A binder for this site on the anaerobic ribonucleoside-triphosphate reductase-activating protein faced a mixed chemical problem. Greasy side chains on the target's loops and strands lay among charged ones, so the binder had to cover nonpolar surface without leaving nearby charges stranded away from water.

The target sequence: MDLRIAGIIKESIVDGPGIRLVVFAQGCKHHCPGCHNPETHSFTGGKLVSIASIMEMVKSNPLLDGLSFSGGEPFEQAKMFAELAKMAKALKLSIVTYTGYTYEEIIARKNPGWEELLSQTDLLIDGKYDISRKNLLLRFRGSENQRIIDLNKTMKEKTLVLWD

The starting design, a 63-residue minibinder with two helices and a C-terminal loop: GEKERRIARLLREYREARRELRREFAAAKGDPREQRRIKDAYTPYMEEIFKELAKLGYDPPRQ

Folding the sequences together gives this model.
Amino acid sequence: MDLRIAGIIKESIVDGPGIRLVVFAQGCKHHCPGCHNPETHSFTGGKLVSIASIMEMVKSNPLLDGLSFSGGEPFEQAKMFAELAKMAKALKLSIVTYTGYTYEEIIARKNPGWEELLSQTDLLIDGKYDISRKNLLLRFRGSENQRIIDLNKTMKEKTLVLWD
Amino acid sequence: GEKERRIARLLREYREARRELRREFAAAKGDPREQRRIKDAYTPYMEEIFKELAKLGYDPPRQ
């Protein structure tokens, strides 16, 4: 069971709450102007890495609070990211997923793999990066149009709940 | 230049804070409440360092 990834940051304090290991997906269709990760757009770039080997990195660092999925577009590999998320959550680690889609677009797809990744995600940071709304003071997101959605509360309350 | 020197200082401060965090966390092995308290004490400071780095245009390298 492999993911195509552009890379990993083993410890990040800026890609979600707490201390996180960040997996950068390879492959993205969004092509946002000013994208922070243009090298991640190709679907044939990057490297194949097993989710077991990612979990070995995770287990080697007891400081981690969770994993963040970022890079290109994690939902293009939703089934494999969902499996990685399940393994991490079994260790009581939280999951943050970045996406260029909106929450509304994701649920409207009715894709079982996408629904599984959502069900394993604690915070969804949705929306395309928009350089015209860039704001360096924002926590964990790069532009003002992006949202941080508390998926646990959103599912419980059956209405979109922003994280704060 | 001056920007690069500021980045280097901030990265040094970050590495020092992270080293201290690792030491205190390891010393609290077996005490999850204390380990959580230690992480909570260091996280706002480390996050503030990265906010300053972002203002300077720093982009962390990936592996």
């Amino acid at each position: 069971m492999d993911l195509r990834i552009a890379g990993i940051i083993k410890e990040s304090i800026v890609d979600g709450p707490g201390i996180r290991l960040v997996v950068f997906a390879q492959g993205c269709k969004h092509h946002c102007p000013g994208c922070h990760n243009p090298e991640t757009h190709s679907f044939t770039g990057g490297k194949l890495v097993s989710i077991a080997s990612i979990m070995e990195m995770v287990k080697s660092n007891p400081l981690l609070d969770g994993l963040s999925f970022s890079g290109g577009e994690p939902f293009e590999q939703a089934k494999m990211f969902a499996e990685l998320a399940k393994m991490a959550k079994a260790l009581k680690l939280s999951i943050v997923t970045y996406t260029g889609y909106t929450y509304e677009e994701i649920i409207a797809r009715k894709n079982p793999g996408w629904e599984e990744l959502l069900s394993q995600t604690d915070l969804l940071i949705d929306g395309k990066y928009d350089i015209s709304r860039k704001n360096l003071l924002l926590r964990f997101r790069g532009s003002e149009n992006q949202r941080i959605i508390d998926l646990n509360k959103t599912m419980k309350e059956k209405t979109l709940v922003l994280w704060d | 230049g001056e920007k690069e020197r500021r980045i280097a200082r901030l990265l040094r401060e970050y590495r020092e804070a992270r080293r201290e965090l690792r030491r205190e966390f390891a010393a609290a092995k077996g005490d999850p409440r204390e380990q959580r308290r230690i992480k909570d004490a260091y996280t706002p400071y480390m996050e503030e360092i990265f906010k300053e780095l972002a203002k300077l245009g720093y982009d962390p390298p990936r592996q």

All structures and binding outcomes here were computed, and none was measured. Each trial applied substitutions to the parent, meaning the best design so far, and was judged against it.

## Trial 1: L21Y, E47D, A54S

In the starting design, L21 on helix 1 packed against target L63. On helix 2, E47 lay against target I13 and formed a salt bridge with target R139, while A54 grazed target L136.

Introducing L21Y, E47D and A54S sharply decreased the predicted affinity. The binder could no longer be placed reliably, so there were no new contacts to read. A bulkier residue at 21 or a shorter acid at 47 could each have disturbed the fit.

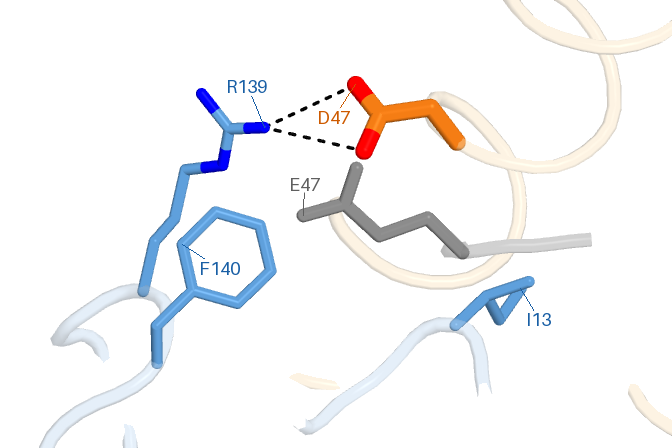
E47D near target I13, R139 and F140, with the old side chain in gray, the new one in orange and target residues in blue. These views use one predicted model apiece and draw its polar contacts as dashes; a bond that most other predictions lack is treated as absent in the text.

## Trial 2: Y14M, R36M, P61L

Binder Y14 on helix 1 brushed target I13, R36 on helix 2 paired with target D65, and P61 in the loop just reached target I9.

For predicted binding, Y14M, R36M and P61L were together detrimental. The binder shifted, with M14 packing on target I13 and L61 on target H36 and R141, while M36 had no lasting partner. The added packing may not have repaid the lost salt bridge and the altered seating.

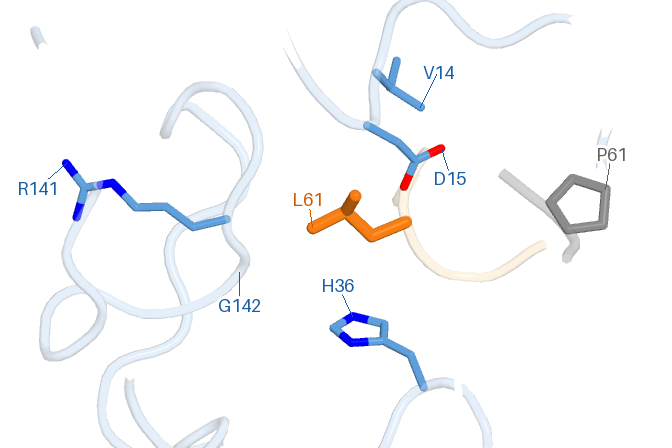
P61L, with the old binder overlaid on the new pose, near target V14, D15, H36, R141 and G142.

## Trial 3: L21I, K55H, P60K

Binder L21 rested on target L63, K55 on helix 2 skimmed target L136 and L137, and loop residue P60 had no consistent contact.

The predicted effect of L21I, K55H and P60K was weaker binding. I21 kept target L63, H55 packed on target L137 and K60 on target V14, and binder D59 gained a salt bridge with target K134. These apparent gains did not explain the decline.

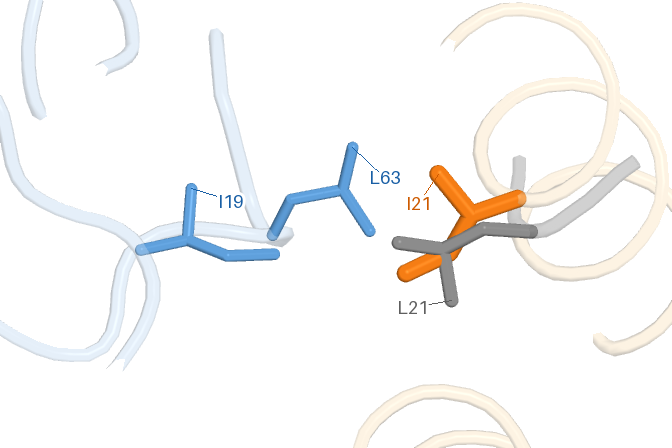
L21I beside target I19 and L63.

## Trial 4: L21Y, R36G, M46F

Binder L21 contacted target L63, R36 paired with target D65, and M46 on helix 2 leaned on target I13.

With L21Y, R36G and M46F, the binder's modelled engagement was severely impaired, and no dependable pose emerged. Glycine removes a charge here and tends to destabilize helices, while either new ring might have crowded the interface. L21Y had now appeared in both variants that lost their pose, but never alone.

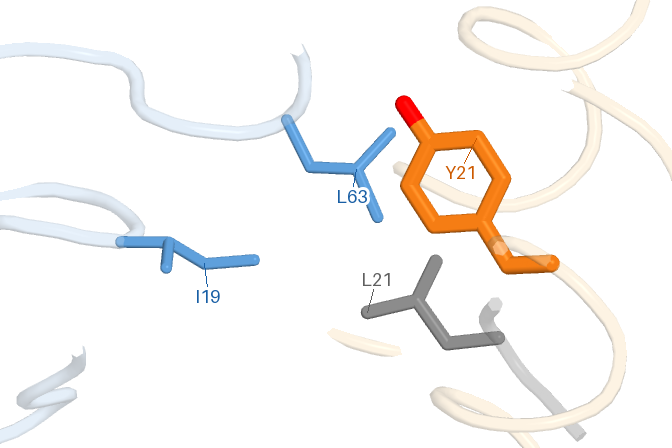
L21Y beside target I19 and L63.

## Trial 5: K39N

Binder K39 on helix 2 packed against target L63, hydrogen-bonded to that residue's backbone and formed a salt bridge with target D65.

Introducing K39N greatly decreased the predicted affinity and left the binding position uncertain. This single substitution identified K39 as a likely anchor. Lysine offers a nonpolar stem and a charged tip, and the short, neutral asparagine probably could replace neither.

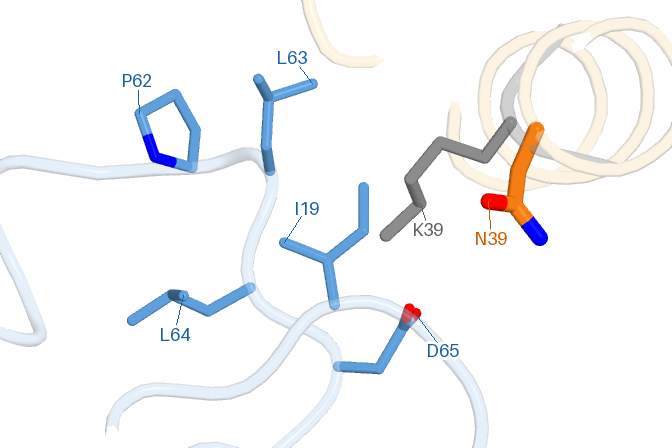
K39N, overlaid on the parent's pose, near target I19, P62, L63, L64 and D65.

## Trial 6: R18W

Binder R18 on helix 1 lay along target E11 and formed a salt bridge with it.

As far as predicted binding went, R18W was beneficial, and the variant became the parent. W18 still packed on target E11 but also covered target I13 and I19. Binder K39 and T43 gained contact with that same I19, and binder R62 paired with target D15, although binder R22 lost target L63 and F50 lost target I13.

The broad indole ring probably buried enough greasy surface to outweigh an exposed salt bridge, especially as binder R22 still supplied a charge for target E11.

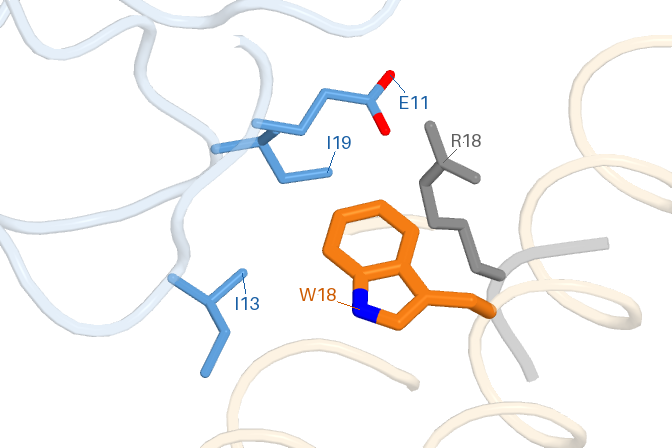
R18W with target E11, I13 and I19.

## Trial 7: F25L, F50Y, R62A

Binder F25 on helix 1 covered target P62 and L63, and F50 on helix 2 met target V14. In the loop, R62 paired with target D15 and packed on target F24.

The computed effect of F25L, F50Y and R62A was much weaker binding. L25 held only target L63, Y50 stayed on target V14, and A62 touched target I9 instead of its former partners. Binder T43 also slipped off target I19. Trimming side chains in separate parts of the interface plausibly loosened the whole fit.

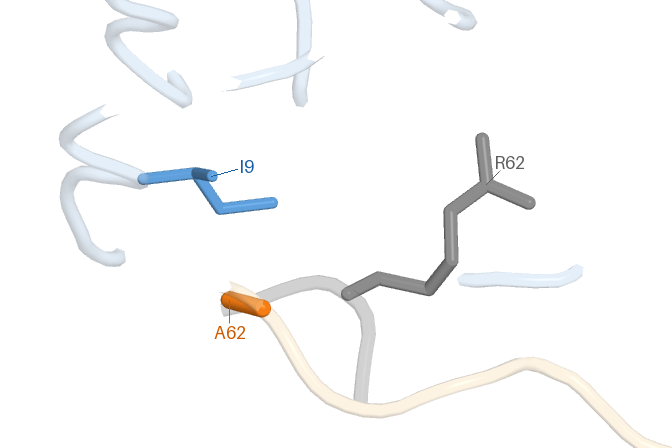
R62A, with the old binder overlaid on the new pose, near target I9.

## Trial 8: A54R, R62H, Q63N

Binder A54 had no stable contact in this parent, R62 engaged target D15 and F24, and the terminal Q63 lay against target G7.

When the binder took on A54R, R62H and Q63N, its predicted engagement was enhanced, and all three were carried forward. H62 hydrogen-bonded to target D15 and packed against both it and F24. N63 reached target Y98, while R54 only brushed target L136 and L138. Histidine's compact, polar ring may suit a spot between an acid and an aromatic residue, but its contribution was not isolated.

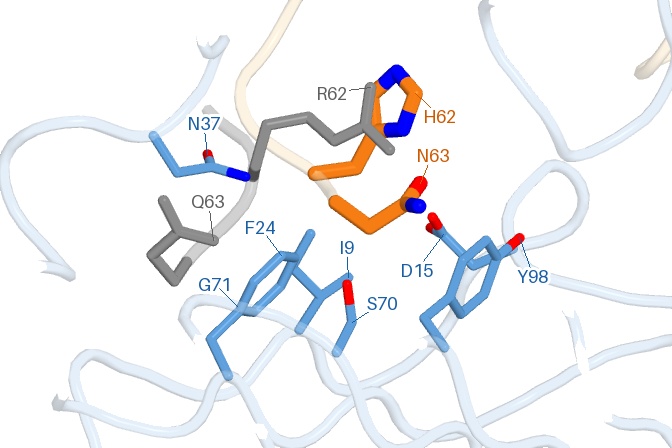
Q63N and R62H, with the old binder overlaid on the new pose, near target I9, D15, F24, N37, S70, G71 and Y98.

## Trial 9: E47D, D59N, P61N

Binder E47 still contacted target I13 and paired with target R139. In the loop, D59 grazed target H36 and P61 had no regular partner.

Introducing E47D, D59N and P61N decreased the predicted affinity by a wide margin. D47 made only glancing contacts with target I13, V14 and R139, neither new asparagine found a partner, and binder N63 left target Y98. The broken salt bridge was a likely cause, perhaps compounded by a floppier loop without its P61.

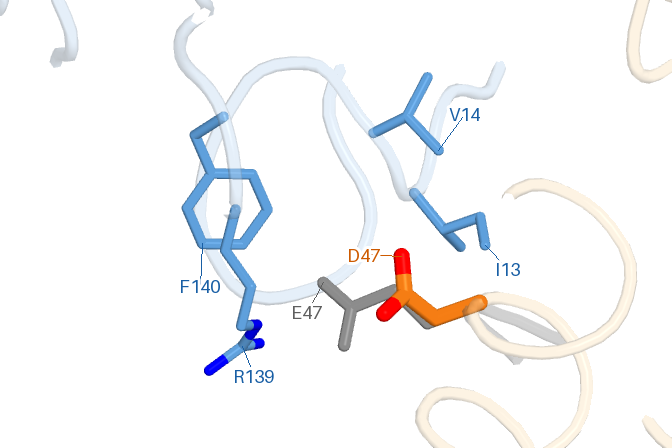
E47D near target I13, V14, R139 and F140.

## Trial 10: L21V, K55R, D59G

All three binder positions touched the target only lightly: L21 at I19 and L63, K55 at L136 and L137, and D59 at H36.

In the prediction, L21V, K55R and D59G were strongly detrimental. V21 just reached target L63, R55 just reached target L137, and G59 held nothing. Binder T43 again lost target I19. Such small contact changes hardly accounted for so large a drop. Valine's poor fit to helices or glycine's flexibility may have contributed.

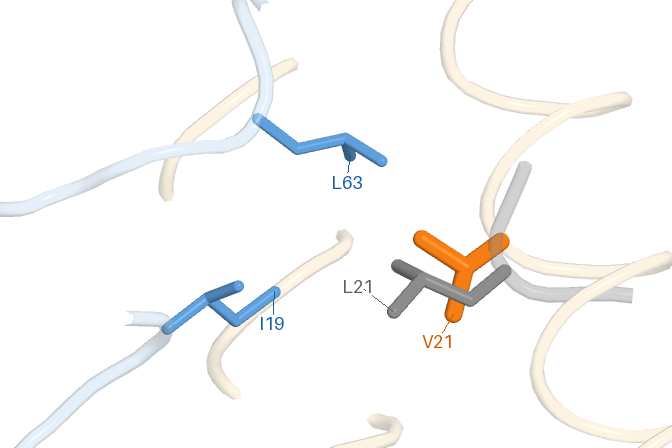
L21V beside target I19 and L63.

## Trial 11: F25V, M46L, N63V

Binder F25 spanned target P62 and L63, M46 packed on target I13, and N63 rested on target Y98.

The expected effect of F25V, M46L and N63V was weaker binding. V25 kept only target L63, L46 retained target I13, V63 had no lasting contact, and binder T43 lost target I19. As in trial 7, a smaller residue at 25 gave up target P62, which suggested that the ring's reach mattered, though other substitutions accompanied it both times.

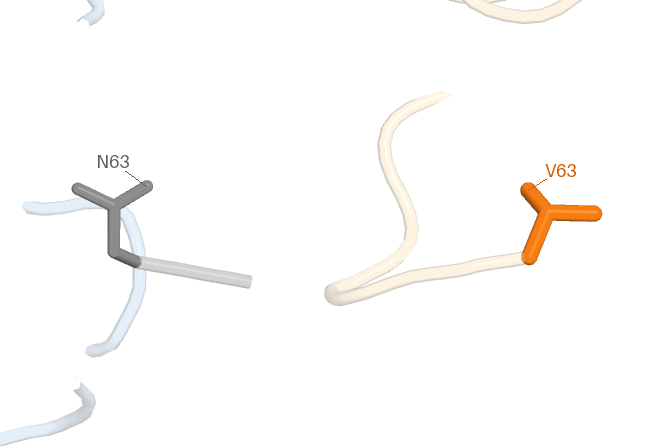
N63V, with the old binder overlaid on the new pose and no target residue close enough to draw.

## Trial 12: E47D

Here E47D was made alone, at the binder glutamate that packed on target I13 and paired with target R139.

With E47D, the binder's predicted engagement was impaired. D47 barely reached either partner, and binder N63 lost target Y98. Aspartate carries the same charge on a side chain one carbon shorter, so the position apparently needed length. The larger drops in trials 1 and 9 hinted that their other substitutions added to the cost.

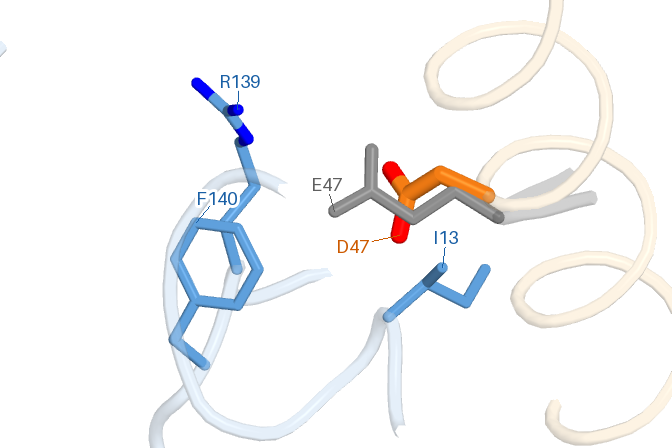
E47D near target I13, R139 and F140.

## Trial 13: R22K

Binder R22 on helix 1 formed a salt bridge with target E11.

Introducing R22K left the predicted affinity essentially unchanged, and the parent was kept. K22 maintained the bridge and added packing on target L63, so either long, basic side chain seemed adequate. Binder N63 lost target Y98 here too, suggesting that this contact mattered little.

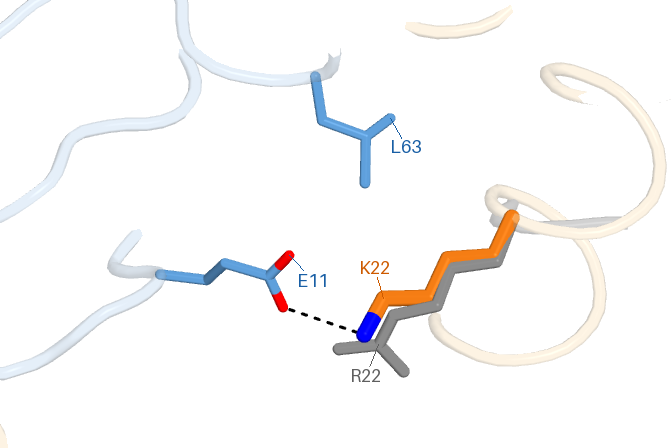
R22K with target E11 and L63.

## Trial 14: R19E, T43I, F50M

Binder R19 on helix 1 had no steady partner. On helix 2, T43 packed on target I13 and I19, and F50 on target V14.

For computed binding, R19E, T43I and F50M were beneficial, and this variant became the parent. I43 contacted target G18 as well as I13 and I19, M50 kept target V14, and E19 stayed off the interface. Exchanging threonine's hydroxyl for hydrocarbon plausibly suited the greasy patch, although the gain could be assigned only to the set.

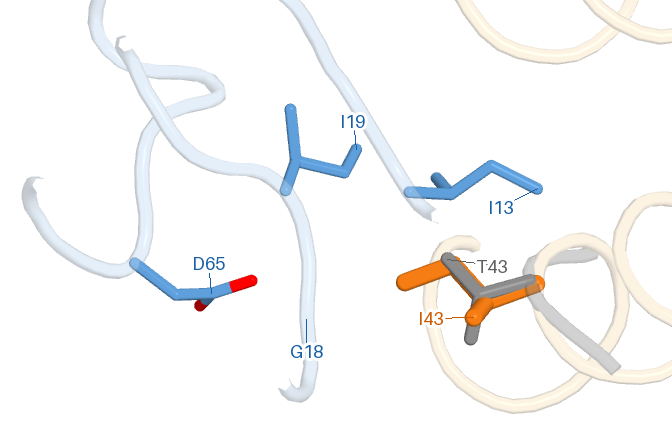
T43I with target I13, G18, I19 and D65.

## Trial 15: E2P

Binder E2, at the start of helix 1, made no sustained contact with the target.

The predicted effect of E2P was that binding became neither stronger nor weaker, so it was not carried forward. P2 also stayed clear of the target. Proline is often tolerated in a helix's first turn, which may explain the indifference.

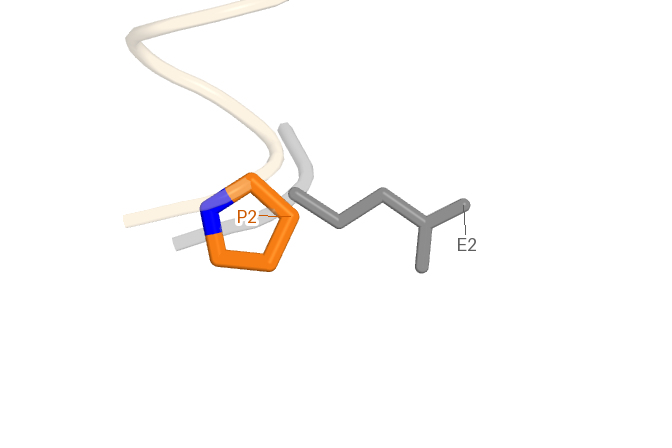
E2P, with no target residue close enough to draw.

## Trial 16: P60V

Binder P60 in the loop had no persistent target contact.

When the binder took on P60V, its modelled engagement was preserved, and the parent stayed in place. V60 merely grazed target V14, probably burying too little surface to matter.

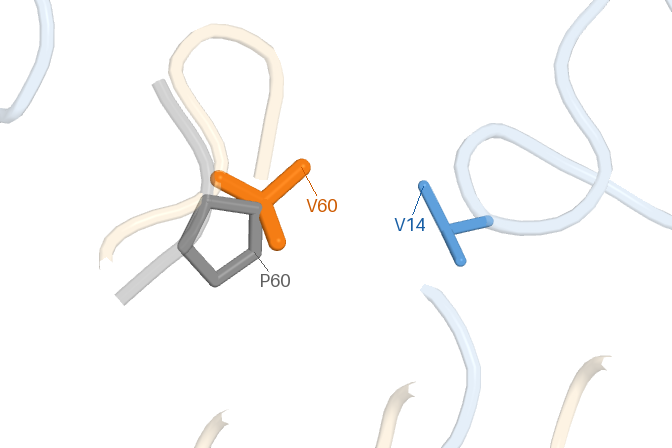
P60V near target V14.

## What the predictions favored

The best design came from trial 14 and carried R18W, R19E, T43I, F50M, A54R, R62H and Q63N. Its predicted binding was far better than the starting design's, and its interface was modelled with confidence.

The final sequence: GEKERRIARLLREYREAWEELRREFAAAKGDPREQRRIKDAYIPYMEEIMKELRKLGYDPPHN

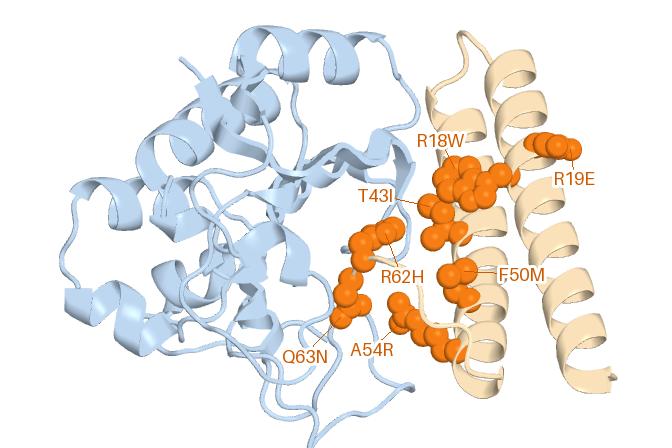
The final complex, with the target in pale blue, the binder in pale orange and side chains that differ from the start as orange spheres.

The predictions favored broad nonpolar cover over target I13 and I19, supplied by binder W18 and I43, with Y14 and M46 also on I13 and M50 on target V14. Tryptophan at 18 was the only gain shown by a lone substitution. With less direct evidence, they favored an aromatic ring at binder 25 spanning target P62 and L63, and a histidine at binder 62 meeting target D15 and F24.

Around this packing, they favored long charged side chains on the binder: lysine at 39 for target L63 and D65, glutamate at 47 for target R139, arginine or lysine at 22 for target E11, and probably arginine at 36 for target D65. The clearest changes to avoid were shortening K39 or E47. Replacing L21, shrinking F25 or removing the charge at 36 also accompanied predicted losses, though always alongside other substitutions.